# Fitting a nanobody to the helix and strand of a META domain protein

The target is a META domain protein from bacteria.

Target sequence: MRWMATLLMVCALATGCESDKDNGGGGKLVGTKWRLQAWSASSLDPTRFNITAEFGDAQISGTAAVNLYGGPYTASDGNFSVGDLYITQMAGSEAAMRAEAIYMDLLGQARHYEVTGTTLTLRNASHQTTLVFRSTGQKIPEF

Starting nanobody, with residues numbered sequentially along the chain: QVQLQESGGGLVQPGGSLRLSCAASGTILSGRYMGWYRQAPGKERELVASITSGGGRIYAESVEGRFTISRDNVKNTLYLQMNSLKPEDTAMYYCRDIITDSWGQGTQVTVSS

Structure prediction before any mutation:
């Protein structure tokens, strides 16, 4: 089963893509997929867990260590926020459930974003970096 | 010590509404990651809704569009507004400070015709 709409036509029109993105203005999120690599929490290594973010036109979704989550987001000119998020209700290990809680808290605090190369950085209202993701590269969904 | 006391449970018909309250003492709820959990007979305790330290709200998919979590910092009270209640919502409902893992004693919600 697939729920993913894939924006596939990028490379056919990709003359000049990625060539001059770094102007400080946030970057493109729609159609991108990310895996968490670092966070501001000090007690756990987030790479131990499957924590992902995928951005549709107006929806973020992913895995928050144990559960699937999703909800609306806005992103413009380096400003970012999520609306009310929804999450599934599976149980996991104590460490994974703690990582999920940390991630969901930091995601809800995010107010700024920046895409630089293959890195997505989310920052809180005080512009402190709280979440750092790496691009997972796009795969064509298999049927 | 954080002490949490739930109230507002009761018996209600399907389609009805209830508002649960969680009064906190020994701490201030503002800026805390708080949640409502429930446990039905024979099932594990599960997240229903939470409110993050920054005020973001998270809901279980099973309650999407029906429940609303909120916090009144003046009254130091966490709320769960439950609308369009279904028999499947029957459970003991608990308030939790998620980071300190502190729980209230629970309040029973029973949805039956």
């Amino acid at each position: 089963m697939r729920w993913m709409a894939t924006l596939l036509m990028v490379c056919a029109l990709a003359t000049g893509c990625e060539s001059d993105k770094d102007n400080g203005g946030g970057g493109k999120l729609v159609g991108t997929k990310w895996r968490l690599q670092a966070w501001s929490a000090s007690s756990l290594d987030p790479t131990r867990f499957n924590i992902t973010a995928e951005f549709g036109d107006a929806q973020i979704s992913g895995t928050a260590a144990v559960n699937l989550y999703g909800g609306p987001y806005t992103a413009s000119d380096g400003n970012f926020s999520v609306g009310d998020l929804y999450i599934t209700q599976m149980a996991g290990s104590e460490a994974a459930m703690r990582a999920e809680a940390i991630y969901m808290d930091l995601l809800g605090q995010a107010r700024h974003y920046e895409v630089t190369g293959t890195t997505l950085t989310l920052r809180n209202a005080s512009h402190q970096t709280t979440l750092v993701f790496r691009s997972t590269g796009q795969k064509i969904p298999e049927f | 010590q954080v002490q949490l006391q739930e109230s507002g449970g009761g018996l209600v018909q399907p389609g009805g509404s209830l508002r649960l309250s969680c009064a906190a003492s020994g701490t201030i709820l503002s800026g805390r990651y708080m949640g409502w959990y429930r446990q039905a007979p024979g099932k594990e305790r599960e997240l229903v809704a939470s409110i993050t330290s920054g005020g973001g709200r998270i809901y279980a998919e099973s309650v999407e569009g029906r429940f609303t979590i909120s916090r009144d910092n003046v009254k130091n009270t966490l709320y769960l507004q439950m609308n369009s209640l279904k028999p499947e919502d029957t459970a003991m409902y608990y308030c939790r400070d998620i980071i300190t893992d502190s729980w209230g004693q629970g309040t029973q919600v029973t949805v039956s015709s």

Every structure and every binding outcome described here was computed by a structure prediction model; none was measured in an assay.

## Where CDR1 and CDR2 meet the target's helix

The first candidate combined Y33D in CDR1 with T52I in CDR2. Per the model, binding after Y33D/T52I moved sharply downward relative to the incumbent, which was still the starting design. In that design, binder Y33 lay against A101 and D105 on a target helix, and T52 also touched D105. With both residues replaced, the model gave no reliable placement from which new contacts could be read. Charge may have contributed, since D33 would bring a second acid close to the target's D105.

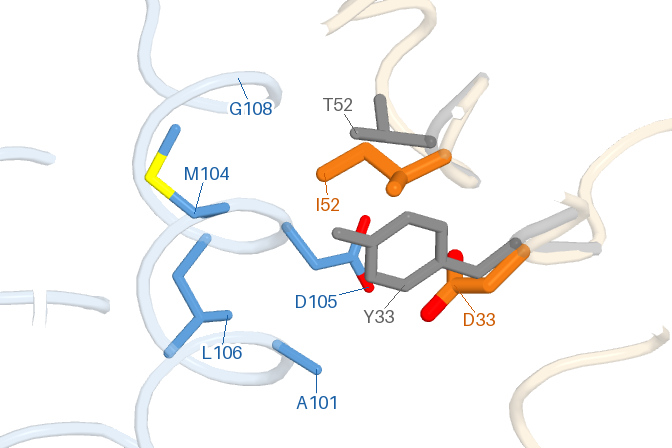
Close-up of Y33D/T52I, laid onto the earlier design's pose, with the old side chains in gray, the new ones in orange and target residues A101, M104, D105, L106 and G108 in blue. In every panel, a dashed line is a polar contact in that particular model; the text counts only contacts that most of the models share.

The next candidate put aliphatic side chains at the same two positions, Y33L and T52V. Predicted affinity for the Y33L/T52V variant went down by a large margin, so the starting design remained the incumbent. L33 still touched D105 but no longer reached A101. V52 kept its contact with D105 and added G108, while binder E46 formed a new hydrogen bond to Q89. Against that, S53 lost its hydrogen bond to Q109. Both replacements gave up a polar hydroxyl near the charged D105, which may be part of the cost, though the pair cannot be separated.

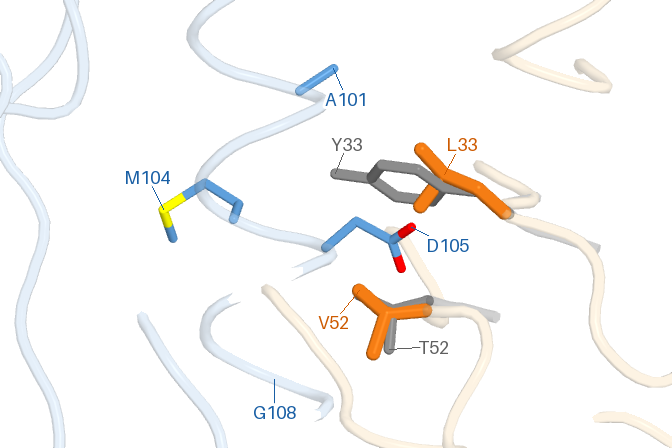
Close-up of Y33L/T52V with target residues A101, M104, D105 and G108.

The third candidate carried L29I and G31S in CDR1 and R57K in CDR2. Binding to the target was examined for the L29I/G31S/R57K variant, and the predicted result was near parity with the incumbent; the changes were not carried forward. Positions 29 and 31 had no steady contact with the target before or after. R57 had packed against D84 and formed a salt bridge with it, while its backbone paired with that of L85. K57 kept only the backbone pairing. The model also showed a new hydrogen bond from the backbone of G54 to R111, which may have offset the lost salt bridge.

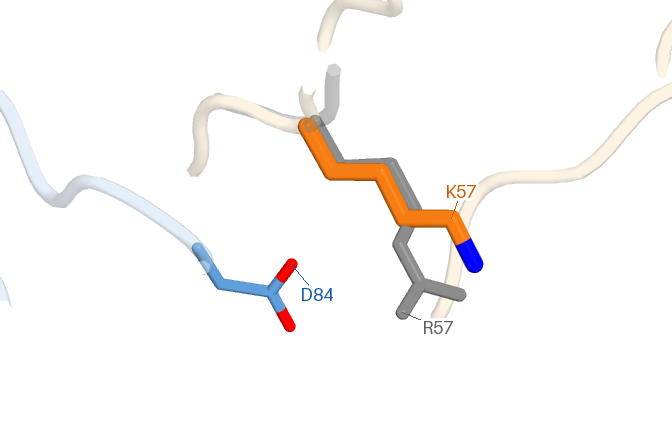
Close-up of R57K with target residue D84.

G31L was then paired with T52N. Per the model, binding after G31L/T52N moved far downward relative to the incumbent, and the starting design stayed in place. G31 had made no steady contact, whereas T52 had rested on D105. The modelled placement of L31 and N52 was too uncertain to read. N52 is polar, as threonine is, so polarity alone does not seem to satisfy this position, although G31L may also have done harm.

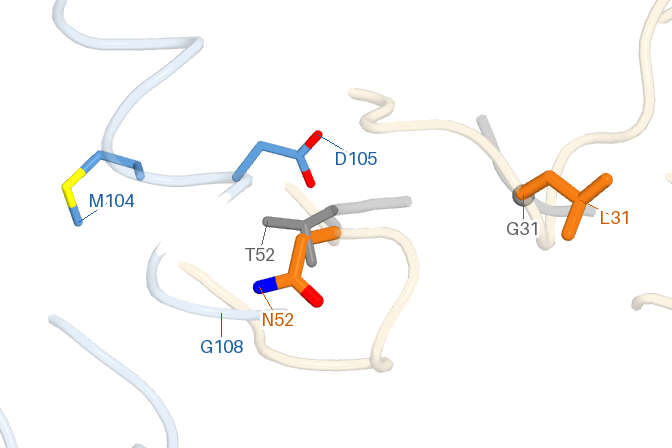
Close-up of G31L/T52N with target residues M104, D105 and G108.

Another candidate joined S53G in CDR2 to I98T in CDR3. Predicted affinity for the S53G/I98T variant went down, a plain loss but not one of the large ones, and the incumbent was kept. S53 had bonded to D105 through its backbone and to both D105 and Q109 through its side chain. G53 preserved the backbone bond only. Position 98 had made marginal contact with A101 and still did, while I58 picked up a contact with L85. The likeliest reason is that glycine has no side chain with which to replace serine's hydrogen bonds, though I98T was not tested separately.

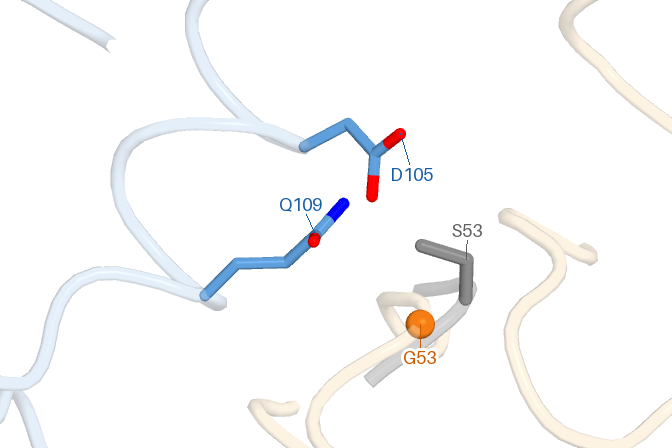
Close-up of S53G with target residues D105 and Q109.

## CDR2 along the target's strand

The next candidate made three changes: Y33K, R57N and Y59L. Binding to the target was examined for the Y33K/R57N/Y59L variant, and the predicted result was a large loss relative to the incumbent, still the starting design. K33 touched D105 but not A101. N57 exchanged the salt bridge with D84 for a hydrogen bond, and L59 kept its predecessor's listed contacts: packing on D84 and Y86, and backbone pairing with L85 and I87. With so much of the strand contact intact, the contacts do not fully explain the size of the drop. Loss of the aromatic ring at 33 is one plausible contributor.

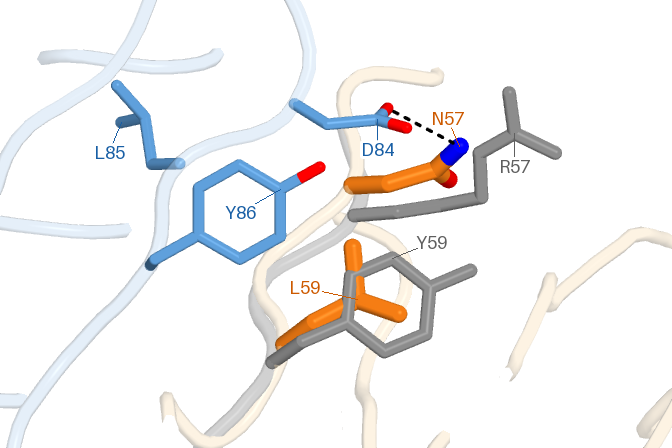
Close-up of R57N/Y59L with target residues D84, L85 and Y86.

Y33I and Y59D came next, one change in each loop. Per the model, binding after Y33I/Y59D moved steeply downward relative to the incumbent, which did not change. Y59 had lain over D84 and Y86 while its backbone paired with the strand at L85 and I87. No dependable pose emerged for either new residue. D59 would place a negative charge near D84, so repulsion probably added to the loss of the ring.

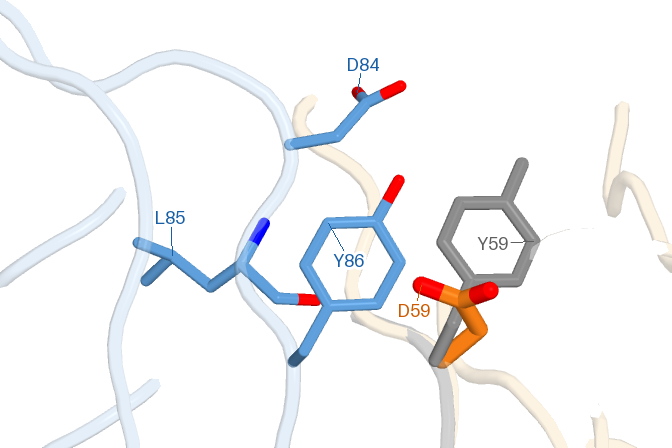
Close-up of Y59D, laid onto the earlier design's pose, with target residues D84, L85 and Y86.

Y33F, a change that removes only a hydroxyl, was combined with T52K. Predicted affinity for the Y33F/T52K variant went down by a wide margin, leaving the starting design as the incumbent. The model could not place either residue with confidence. A lysine near D105 might look attractive on charge, but it is much larger than threonine, and lack of room may have outweighed any attraction. Whether the missing tyrosine hydroxyl also mattered cannot be told from this pair.

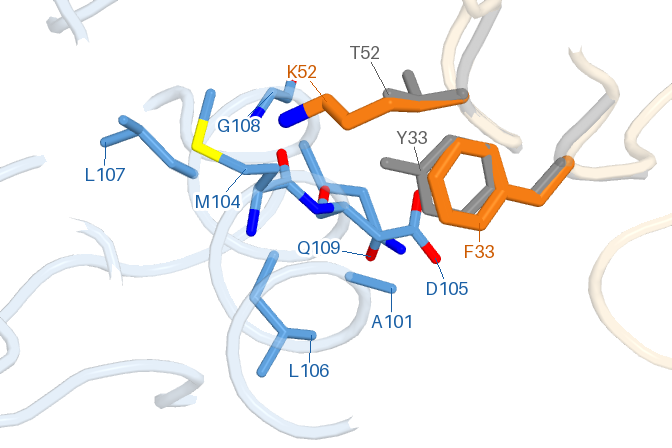
Close-up of Y33F/T52K, laid onto the earlier design's pose, with target residues A101, M104, D105, L106, L107, G108 and Q109.

Another triple change followed: Y33I, R57N and Y59N. Binding to the target was examined for the Y33I/R57N/Y59N variant, and the predicted result was a heavy loss relative to the incumbent, so nothing was carried forward. The original residues had covered A101, D105, D84 and Y86, but none of their replacements was placed reliably. Two aromatic rings and the positive charge facing D84 disappeared together, which plausibly stripped away much of the contact.

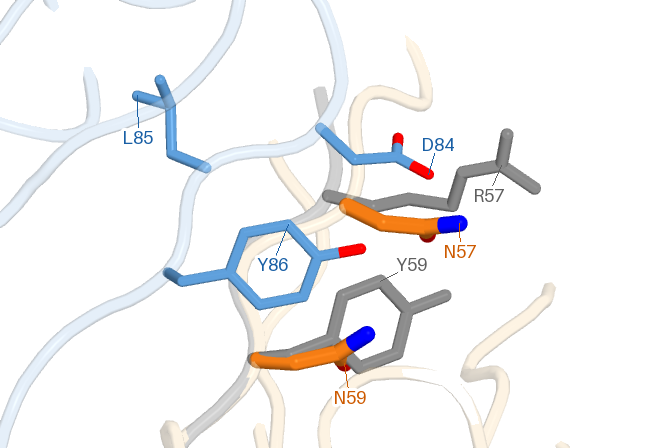
Close-up of R57N/Y59N, laid onto the earlier design's pose, with target residues D84, L85 and Y86.

The next candidate brought larger side chains to the helix with Y33W and T52R, and added I58L. Per the model, binding after Y33W/T52R/I58L moved far downward relative to the incumbent, again the starting design. I58 had packed between I87 on the strand and M104 on the helix. Contacts for all three new residues were too uncertain to interpret. W33 kept an aromatic ring and R52 offered D105 an opposite charge, so added bulk is the more plausible problem.

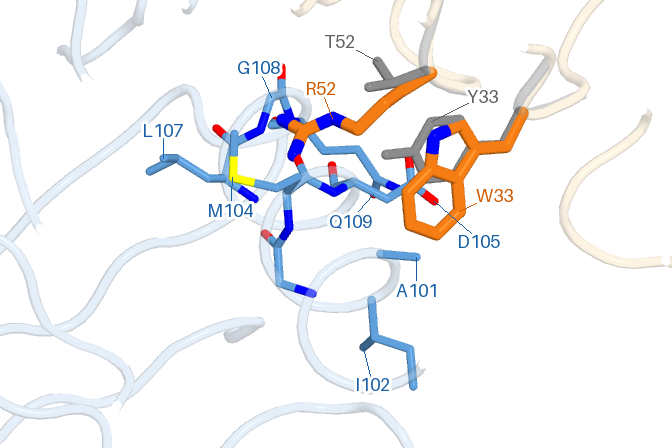
Close-up of Y33W/T52R, laid onto the earlier design's pose, with target residues A101, I102, Y103, M104, D105, L107, G108 and Q109.

R57M, I58M and Y59L then replaced three consecutive CDR2 residues. Predicted affinity for the R57M/I58M/Y59L variant went down severely, and the starting design was retained. This stretch had supplied the salt bridge to D84, the packing on I87 and M104, and the cover over Y86. The model gave no trustworthy arrangement for the replacements. M57 has no charge to offer D84, which may be one part of the loss, but the three changes cannot be ranked.

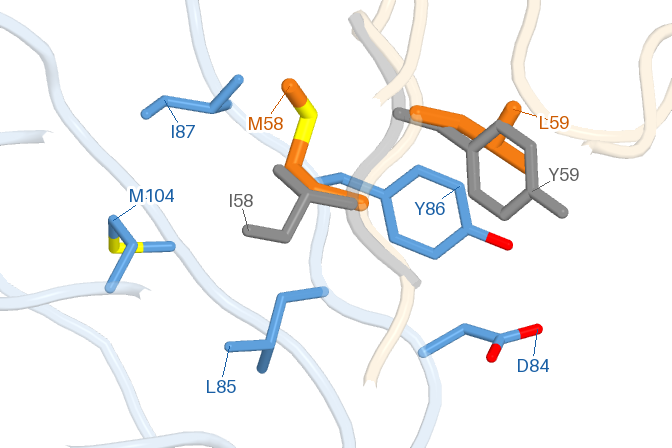
Close-up of I58M/Y59L, laid onto the earlier design's pose, with target residues D84, L85, Y86, I87 and M104.

## CDR3 at R98 and CDR2 at D84

Attention moved to CDR3 with I99L, made together with R57Y. Binding to the target was examined for the R57Y/I99L variant, and the predicted result was a plain gain over the incumbent. Both changes were carried forward. Y57 lost the salt bridge but still packed on D84 and kept its backbone pairing with L85. I99 had made no steady contact, whereas the backbone of L99 now bonded to R98 on the helix. E46 gained packing and a hydrogen bond at Q89, while S53 lost its bond to Q109. The added contacts at R98 and Q89 may have outweighed the losses, but this candidate alone does not divide the credit.

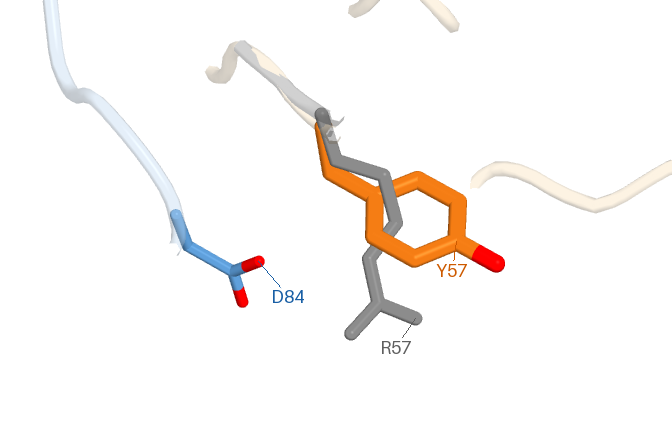
Close-up of R57Y with target residue D84.

Working from the new incumbent, the next candidate made Y33W, Y57H and L99V. Per the model, binding after Y33W/Y57H/L99V moved sharply downward relative to that incumbent, which kept Y57 and L99. The packing of Y33 on the helix, of Y57 on D84 and the backbone bond at L99 could no longer be traced with confidence. W33 is bulkier than tyrosine, and crowding at the helix is a possible cause, with the other two changes also open to blame.

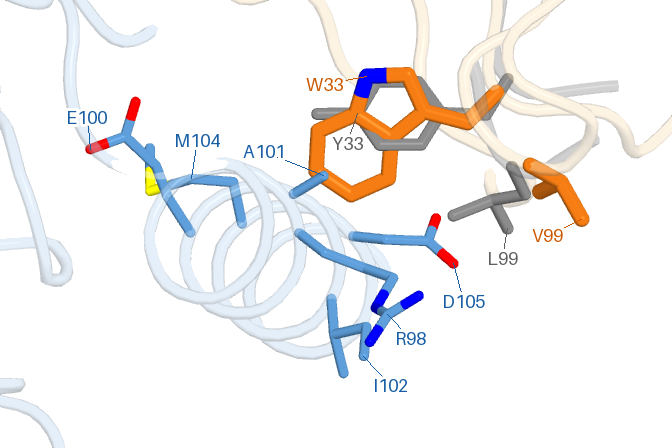
Close-up of Y33W/L99V with target residues R98, E100, A101, I102, M104 and D105.

Y57R restored the original arginine, and G31N accompanied it. Predicted affinity for the G31N/Y57R variant stayed about the same, so the incumbent kept Y57 and G31. The salt bridge with D84 returned, but E46 lost its contacts with Q89, and N31 made no steady contact. The trade may simply have balanced. It also hints that R57Y was not essential to the previous gain, which makes I99L the likelier source.

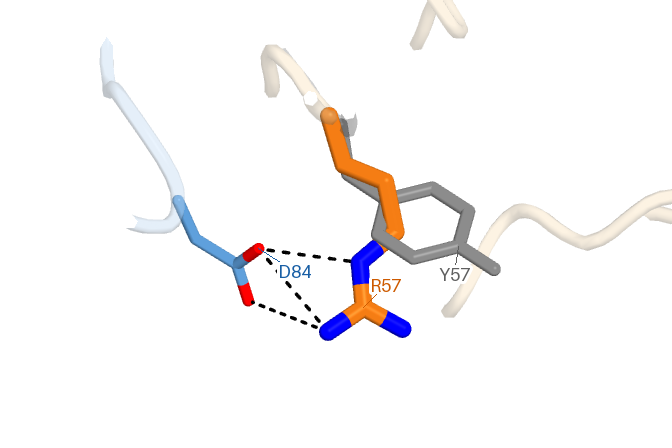
Close-up of Y57R with target residue D84.

## CDR2 between strand and helix

The next candidate again carried Y57R, now with G56K beside it and S30G in CDR1. Binding to the target was examined for the S30G/G56K/Y57R variant, and the predicted result was a plain gain over the incumbent. All three changes were carried forward. Position 30 touched nothing steadily before or after. G56 had also been idle, but the side chain of K56 bonded to S81 and to the backbone of V82, and packed on V82 and G108. R57 regained its salt bridge with D84, and S53 its bond to Q109, while E46 lost its bond to Q89. K56 sat near R111, a like charge that probably cost something. Since Y57R had brought no gain alongside G31N, the lysine's new contacts are the likeliest reason, though S30G was not isolated.

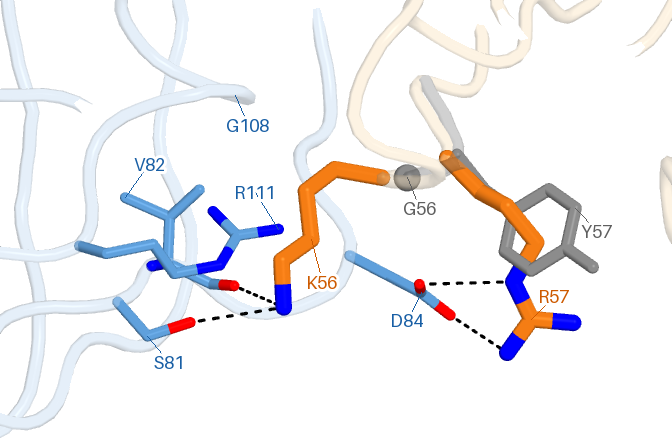
Close-up of G56K/Y57R with target residues S81, V82, D84, G108 and R111.

Y33N and T52N then returned to the helix contact. Per the model, binding after Y33N/T52N moved far downward relative to the incumbent, which kept K56, R57 and L99. Y33 had still been packing on A101 and D105, and T52 on D105; neither asparagine was placed reliably. N33 is polar but much smaller than tyrosine and has no ring, so lost packing is a reasonable inference.

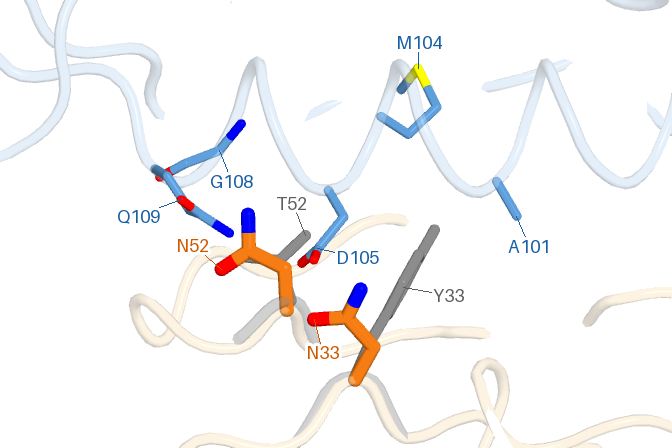
Close-up of Y33N/T52N, laid onto the earlier design's pose, with target residues A101, M104, D105, G108 and Q109.

T52R was tried with I98K, adding two positive charges. Predicted affinity for the T52R/I98K variant went down by a large margin, and the incumbent held. T52 had rested on D105, and I98 had made at most slight contact with A101. Neither replacement had a clear modelled position. Opposite charge at D105 did not rescue the candidate, which again fits a site with little room for a long side chain, although I98K may share the blame.

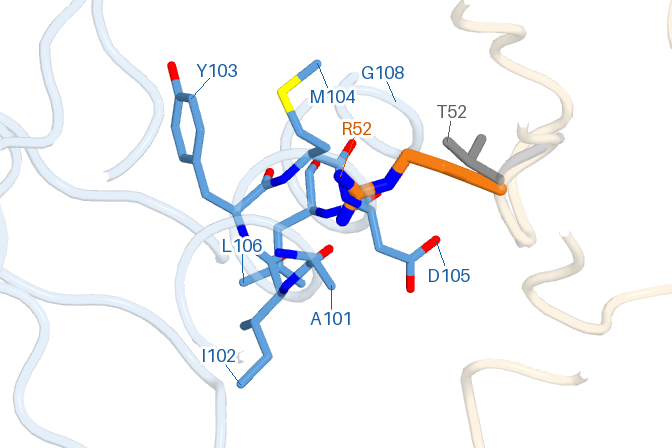
Close-up of T52R, laid onto the earlier design's pose, with target residues A101, I102, Y103, M104, D105, L106 and G108.

The best design overall was therefore the S30G/G56K/Y57R candidate. It differs from the starting nanobody by S30G, G56K and I99L, with R57 back in its original place. Its predicted binding was far better than the start's, and its interface was modelled with confidence.

Final design: QVQLQESGGGLVQPGGSLRLSCAASGTILGGRYMGWYRQAPGKERELVASITSGGKRIYAESVEGRFTISRDNVKNTLYLQMNSLKPEDTAMYYCRDILTDSWGQGTQVTVSS

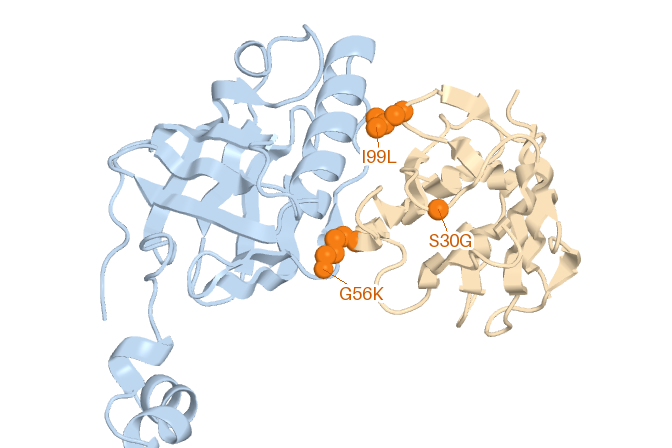
The whole final complex, with the target in pale blue, the binder in pale orange and the side chains that differ from the start as orange spheres.

## What this target wants from a binder

The predictions favor a binder that holds the helix around A101 and D105 while its CDR2 runs along the strand from S81 to I87. On the helix side, they favor keeping Y33 and the small, polar T52. Every candidate that altered either one lost heavily, including those with aromatic, aliphatic, polar or charged replacements. None changed just one of them alone, so their separate shares remain unknown. S53 is worth keeping for its side-chain bonds to D105 and Q109.

Along the strand, the predictions favor an aromatic residue at 59 and isoleucine at 58, again with doubt because their replacements always came with other changes. Position 57 is more forgiving: arginine, lysine and tyrosine all appeared in candidates that held level or gained, while asparagine, methionine and histidine appeared only in large losses with other changes.

The most promising additions are a long, positively charged side chain at 56, able to reach S81 and V82, and leucine at 99, whose backbone meets R98. Each rests on limited evidence. What the predictions advise against is an acid near D84 or D105, extra bulk at 52, and reliance on charge attraction to D105 to make up for a poor fit. The outer part of CDR1, at 29 to 31, made no steady contact and mostly tolerated change, though G31L appeared in a large loss beside T52N.